# A minibinder against a Pedobacter CRP-like protein

The target is a CRP-like cAMP-binding protein from Pedobacter.

Target sequence: MELIKYLSTAAKLSPGEVERIDRSFSKTECARNVLLERPGNFSKQVYFIEKGLVRAFYYKEEKDITHTFFDEDSFIVAFESIFFNRAHPYGLEIIEQSSVRTISYAQLDALCNASPAFNNHRLLVALKVISRLSEKIYSLQFHSADQRYKDLLNTTPNILLRVPLGHIASYLGITQQTLSVIRAAK

Starting binder: GDEEEEEEEEEEERRDMIAMIISQLKMVVQIVIKLLKKSPDGEELKKVKKVLEGVMKLIEAAEEN

Predicted structure:
């Protein structure tokens, strides 16, 4: 959804807070296959997806590995660069044409310091990140490839229409051949 | 055979992926703790600390396997 609507509904901010915060973000229309960030970048930007889909990925021994997908209403944060002064291992790739809002973390932090409601929302977003990372650890450790695929489709029903199968297989920690077998099974 | 090698490679990749996610999870937990020090609400702080304790137990279990 548009950031202004998100701030008023999902973040439950007052009209004055919504206007002040919304105008602090830039807006960019990004074409498919554009890199918002390269792996190993040092970036202090925060992104919000109004429309589209972004993939976080990294290389291991020259193999492209999908870390996560970000769809509409997602904040994307380079934790290593912003909080730990390190290069971020993940690149960010636009998977389909996207409308992306961007703010420096310094500006975001200042907005949170001026707005207790927005500061509480930053905390909730961070807790949602923790929850998603925890669920993925559990799933990779204790679920079969078949169950991980089914869980992905239940959580993100349109992912097969939006993302190439090679990235989906990489995200699930399986080969594209294994994914083909799983998809063919009754 | 080839099927057994593929399964071993997928398992190793999963373990590497888990390690990478644990590293990021530990960072985000530290960030949340710092954000809580700025929070004015003591009851919300207590609830979040309880969630974080559960997450640390999950990390420990994952690293032991």

All structures and binding outcomes here are computed, with no experiment behind them.

## The edges of the interface

Does a mutant with Asp16His, Glu44Leu, Ala62Val and Asn65Ser damage the interface? No, predicted binding improves. In the binder's first helix, His16 trades a salt bridge to target Lys60 for packing against it and Tyr58. In the second, Leu44 gains contact with target Asn120, Leu123 and Leu124. Val62 packs against target Gln141, and Ser65 hydrogen-bonds to it. No swap can be credited alone, and all four enter the parent sequence, the best design so far.

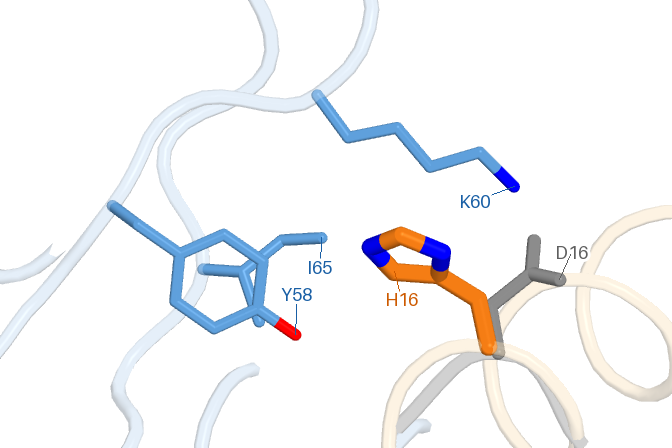
Asp16His beside target Tyr58, Lys60 and Ile65, with the old side chain gray, the new one orange and the target blue. Throughout, dashed lines are the polar contacts of just the one model drawn; some don't hold up in repeat predictions, and the text doesn't count them.

Is the mutant with Glu6Lys, Ile21Val, Leu36Asp and Leu58Tyr a poorer binder than the parent sequence? Yes, it is predicted to be worse and is dropped. Lys6 hydrogen-bonds to target Gln177 instead of Thr175, Asp36 only grazes target Leu123, and Tyr58 leaves target Ser134 while gaining a bond to the Tyr138 backbone. Val21 keeps its partners, so the cost may lie with the others.

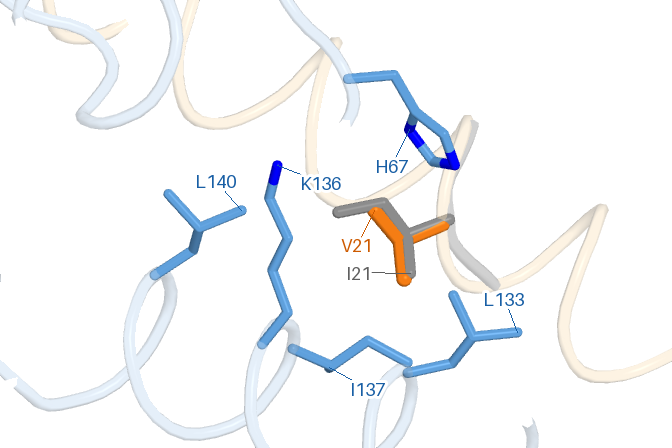
Ile21Val among target Leu133, Lys136 and Ile137.

Would Glu10Tyr, Leu36Met, Asp41Asn and Leu44Lys compromise the binder's hold? Unlikely; the modelled hold is about the same, so the parent sequence stays. Tyr10 exchanges hydrogen bonds to target Thr175 and Thr178 for ones to Arg148 and the Gly173 backbone. Lys44 gives up its packing but bonds to target Asn120. Met36 still meets target Leu123, and Asn41 has no steady partner. The new bonds may offset the losses.

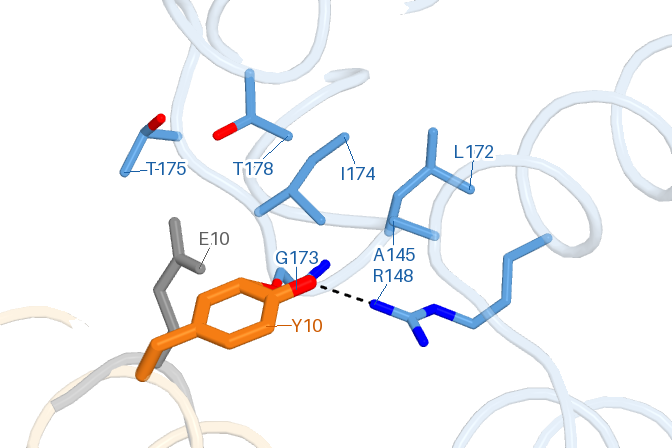
Glu10Tyr near target Arg148, Gly173, Ile174 and Thr175.

## Around the target's His67 and Phe79

Do Glu13Leu, Gln24Glu, Lys38Asp and Ala61Val harm the interface? No, predicted binding holds, though the swaps are not kept. Binder positions 13 and 38 lose salt bridges to target Lys63 and Asp109, suggesting that neither is essential. Glu24 keeps the hydrogen bond to target His67 and adds one to Tyr90, while Val61 just brushes target Phe142.

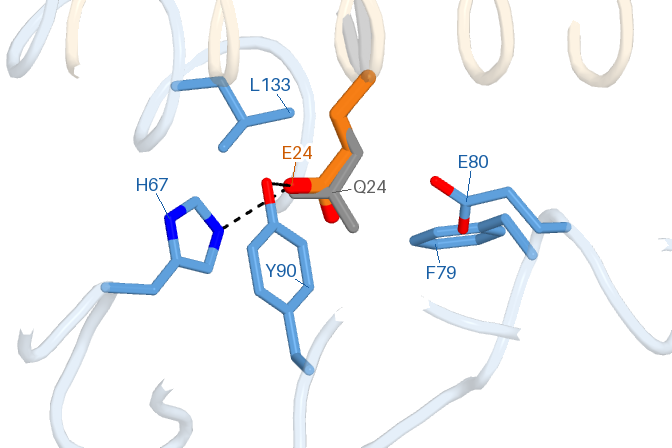
Gln24Glu with target His67, Phe79, Tyr90 and Leu133.

Does the Ile31Thr and Ser39Asn mutant bind less well? No, it is computed to be equivalent, and the parent sequence stands. Ile31 lies against target Phe79, Phe83 and Phe84. Threonine loses Phe84 but keeps the others, perhaps because it retains a branch and a methyl group. Loop position 39 remains in only faint contact.

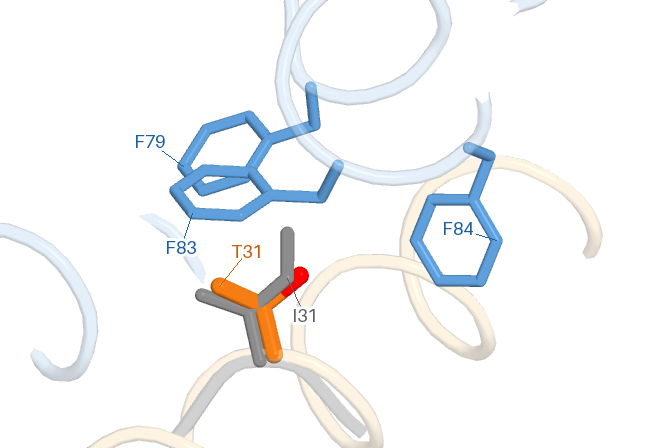
Ile31Thr against target Phe79, Phe83 and Phe84.

## The second helix and the loop before it

Would Leu44Met and Val51Thr loosen the hold? Unlikely; it is predicted to tighten, and this mutant becomes the parent sequence. Met44 leaves target Asn120 but stays on Leu123 and Leu124, while Thr51 keeps valine's contacts with target Leu127 and Ile130. Flexible methionine may fit the leucines better, but the contacts do not explain the gain.

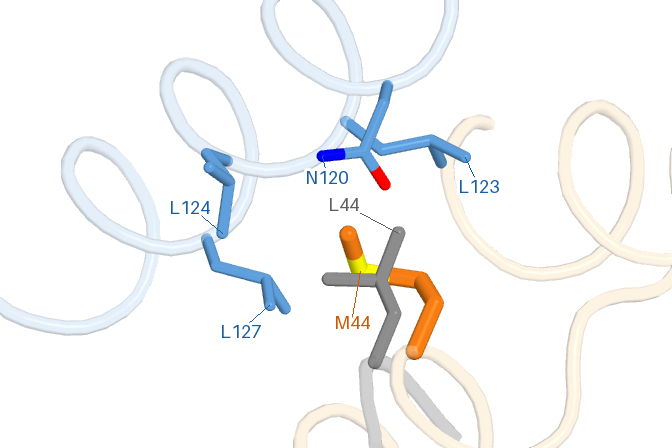
Leu44Met beside target Asn120, Leu123 and Leu124.

Do Ile18Leu and Asp41Leu damage the interface? Yes, predicted binding suffers badly, and both are discarded. Leu18 keeps target Leu140 and Gln141 and adds Ile137, while loop position 41 loses only a glancing touch on target Asn120. These contacts hardly account for the drop. One possibility is that an exposed leucine suits the binder's loop poorly.

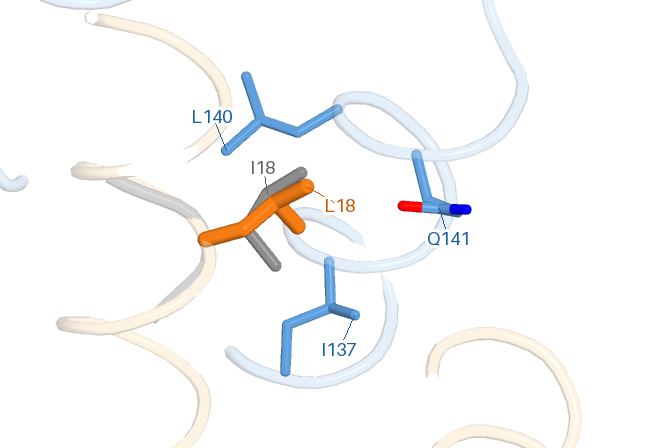
Ile18Leu with target Ile137, Leu140 and Gln141.

## The middle of the first helix

Is the Ile21Asn and Gln24Glu mutant worse than the parent sequence? No, the two are predicted to be comparable, so nothing changes. Asn21 keeps target Ile137 but loses Leu133 and Lys136. Glu24 again adds a hydrogen bond to target Tyr90, which may compensate.

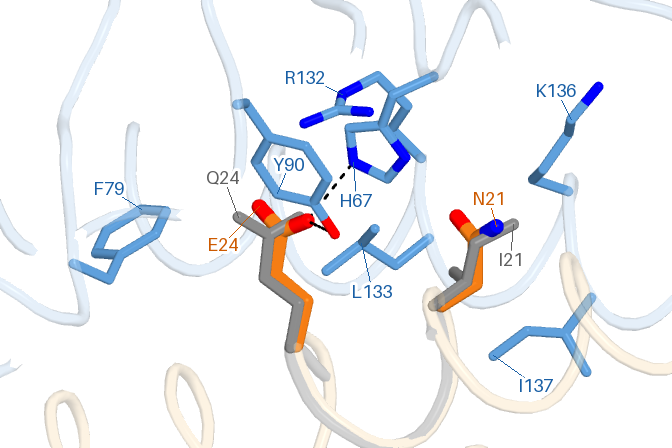
Gln24Glu and Ile21Asn near target His67, Tyr90, Leu133 and Ile137.

Would Glu6Asn, Gln24Ala, Val48Thr and Val62Tyr compromise the hold? Yes, the modelled hold weakens, and the mutant is set aside. Ala24 can neither hydrogen-bond to target His67 nor reach Phe79, making it the likeliest cause. Asn6 still bonds to target Thr175 and Thr178, and Thr48 and Tyr62 retain target Leu127 and Gln141, respectively.

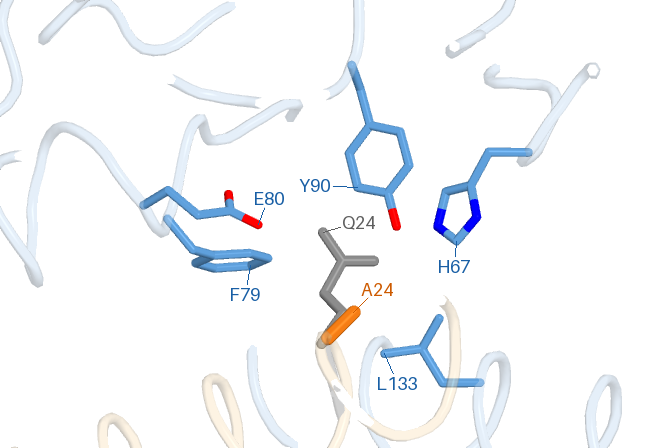
Gln24Ala with target His67, Phe79, Tyr90 and Leu133.

Do Ile21Met, Leu25Tyr, Asp41Gly and Met44Phe hurt the interface? Yes, predicted binding falls sharply, and none is kept. Met21 shifts from target Leu133 toward His67 and Leu140, Tyr25 loses target Ile137, and Phe44 loses target Leu123. Gly41 has no steady contact. Binder Thr51 also comes off the target, so the bulky rings may disturb how the helices sit.

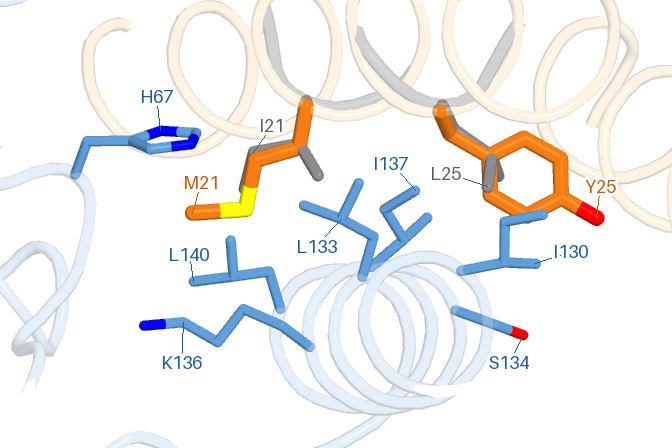
Ile21Met and Leu25Tyr beside target His67, Ile130, Leu133 and Ile137.

Is the Ile18Leu and Leu36Ile mutant a weaker binder? No, it is predicted to match the parent sequence, which stays. Leu18 trades target Leu140 for Ile137, and position 36 still only skims target Leu123. Since Ile18Leu is tolerated here, Asp41Leu looks the likelier cause of the earlier drop.

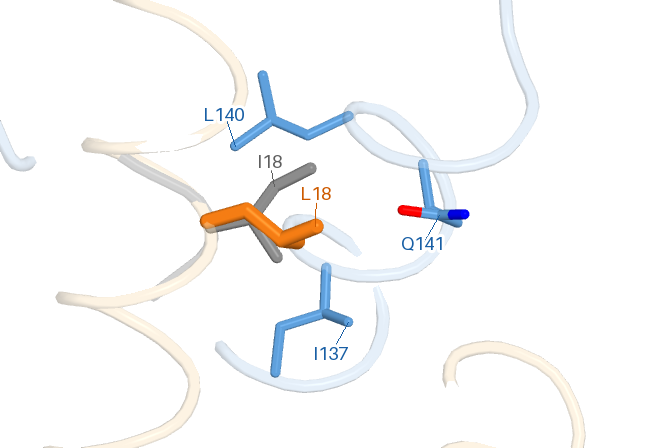
Ile18Leu next to target Ile137, Leu140 and Gln141.

Would Glu10Leu, His16Gln, Met20Val and Ile21Lys weaken the hold? Unlikely; the computed hold is similar, and the parent sequence is retained. Leu10 forfeits the bonds to target Thr175 and Thr178, Gln16 loses target Tyr58, and Val20 loses target Pro89. Lys21 may make up for this: its long carbon chain keeps isoleucine's packing and adds target Leu140, while its tip hydrogen-bonds to target His67.

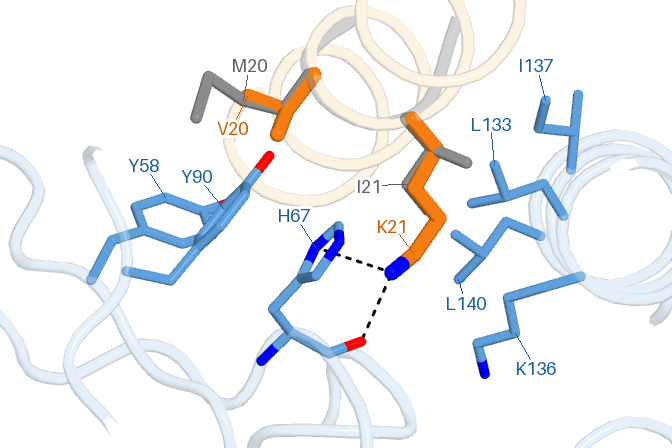
Ile21Lys and Met20Val with target Tyr58, His67, Tyr90 and Leu133.

## Along the target's helix from Leu123 to Leu140

Do Glu10Ser, Val32Lys, Leu58Met and Val62Thr damage the interface? Yes, predicted binding suffers greatly, and the mutant is dropped. Lys32 loses target Ala126 and, despite bonding to the Leu123 backbone, brings a charge into nonpolar surroundings, which is probably costly. Ser10 bonds to the target's Gly173 backbone instead of the threonines, Met58 loses target Tyr138, and Thr62 adds a bond to target Gln141.

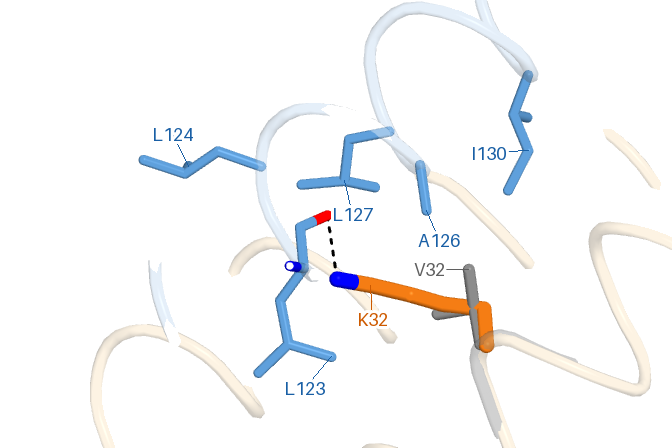
Val32Lys among target Leu123, Ala126, Leu127 and Ile130.

Is the mutant with Met20Ser, Gln24Glu, Leu25Ser and Leu58Tyr worse at binding? Yes, it is predicted to be worse and is not kept. Ser20 loses packing against target Tyr58, Pro89 and Tyr90, and Ser25 against target Ile130, Leu133 and Ile137. Binder Tyr58 also loses target Ile137. Glu24, tolerated before, still bonds to target His67 and Tyr90, so lost nonpolar contact is the likelier explanation.

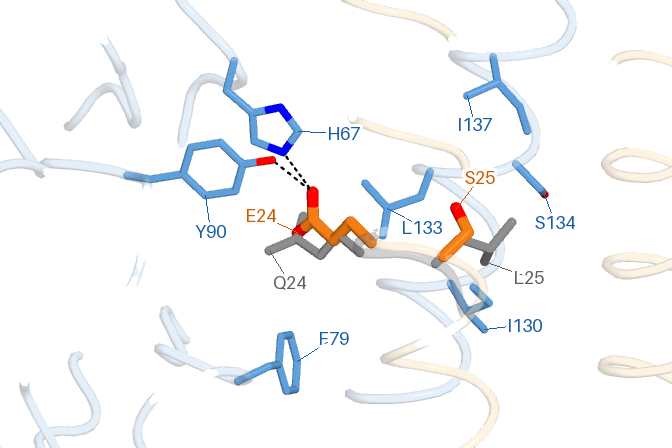
Gln24Glu and Leu25Ser near target His67, Tyr90, Ile130 and Leu133.

Would Ile21Arg, Leu35Ile, Met44Gln and Leu58Val compromise the hold? Yes, a looser hold is expected, so the parent sequence remains. Arg21 reaches target His67 much as lysine does, and Ile35 keeps target Arg122 and Leu123. Gln44 bonds to target Asn120 but loses Leu124, and the shorter Val58 loses target Ser134 and Ile137. Thinner packing by the second helix may be responsible.

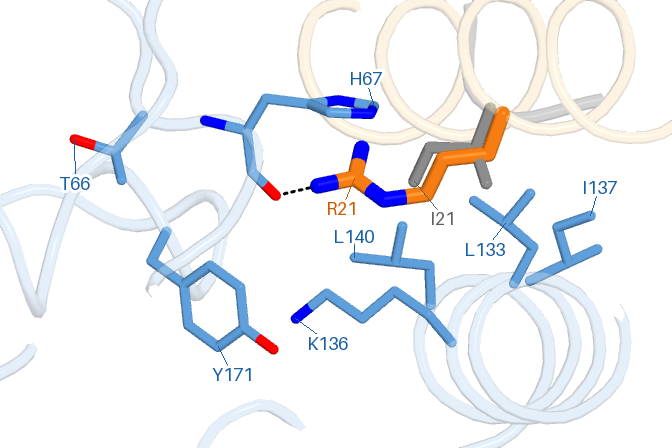
Ile21Arg with target His67, Leu133, Lys136, Ile137 and Leu140.

Do Arg14Lys, Ile31Glu, Leu35Ala and Met44Phe harm the interface? Yes, predicted binding is far poorer, and all are discarded. Lys14 loses the hydrogen bond to the target's Leu140 backbone and sits near the like charge of target Arg148. Glu31 keeps only Phe83 of the target's aromatic cluster, where a charge probably fits less well than threonine. Ala35 loses most of its packing and Phe44 has no steady contact, so the blame cannot be assigned.

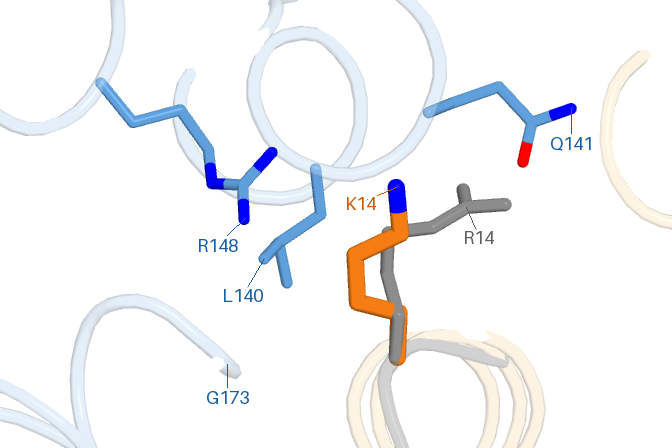
Arg14Lys beside target Leu140, Gln141 and Arg148.

Is the Ile18Asn and Val32Lys mutant worse than the parent sequence? Yes, it is predicted to be much worse and is dropped. Lys32 again leaves target Ala126 and lies among Leu123, Leu127 and Ile130. Asn18 bonds to the target's Ile137 backbone but loses Gln141. A second large drop with Val32Lys points to the charge, although that swap is never tested alone.

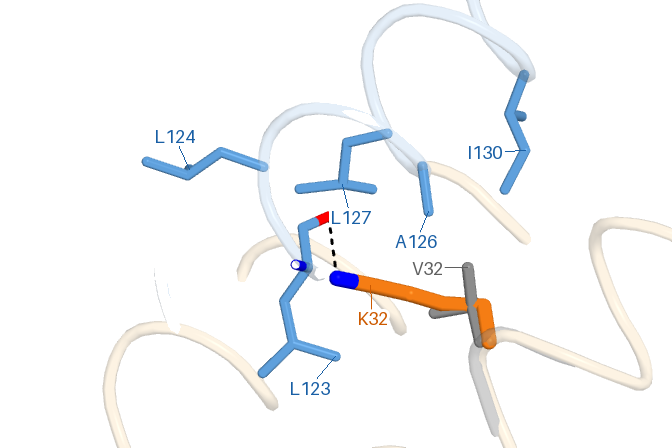
Val32Lys against target Leu123, Ala126, Leu127 and Ile130.

Would Val29Glu and Ala61Arg loosen the hold? Unlikely; the modelled hold barely moves, and the parent sequence stays. Glu29 mostly withdraws from target Ile130, while Arg61, like alanine, rests against target Phe142. Both positions probably sit at the rim, where charges can reach water.

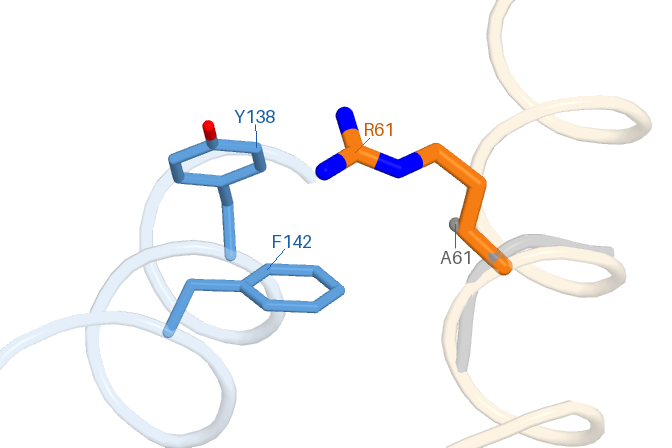
Ala61Arg near target Tyr138 and Phe142.

## The whole interface

The best design carries Asp16His, Glu44Met, Val51Thr, Ala62Val and Asn65Ser. It is predicted to bind far better than the starting binder, with a confidently modelled interface.

Final binder: GDEEEEEEEEEEERRHMIAMIISQLKMVVQIVIKLLKKSPDGEMLKKVKKTLEGVMKLIEAVEES

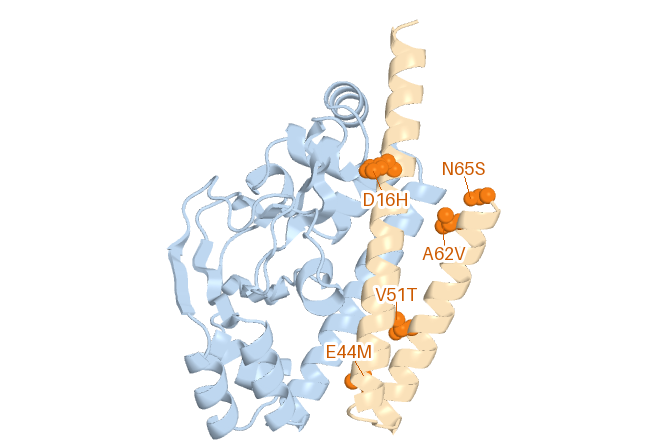
The final complex, with the target pale blue, the binder pale orange and side chains that differ from the start as orange spheres.

The predictions favor a nonpolar binder face along the target's helix from Leu123 to Leu140. Binder Leu25, Val28, Val32 and Leu35 supply it from the first helix, with Met44, Val48, Thr51 and Leu58 alongside. Medium aliphatic side chains appear to suit this stretch, and every mutant that replaces Leu25, Val32 or Leu58 fares worse, though always with other swaps. Binder Ile31, or a threonine there, covers the target's phenylalanine cluster, and Met17, Ile18 and Met20 extend the packing.

Among polar contacts, the predictions favor glutamine or glutamate at binder position 24 to bond with target His67. The best design also has His16 against target Tyr58 and Lys60, and Val62 and Ser65 at target Gln141. Binder positions 10, 13, 21, 29, 38 and 61 accept quite different side chains in at least some combinations.

As far as these combined swaps show, the things to avoid are a charge at binder position 31 or 32, very small residues at 20, 24, 25 or 35, aromatic rings at 25, 44 or 58, and leucine in place of the loop's Asp41.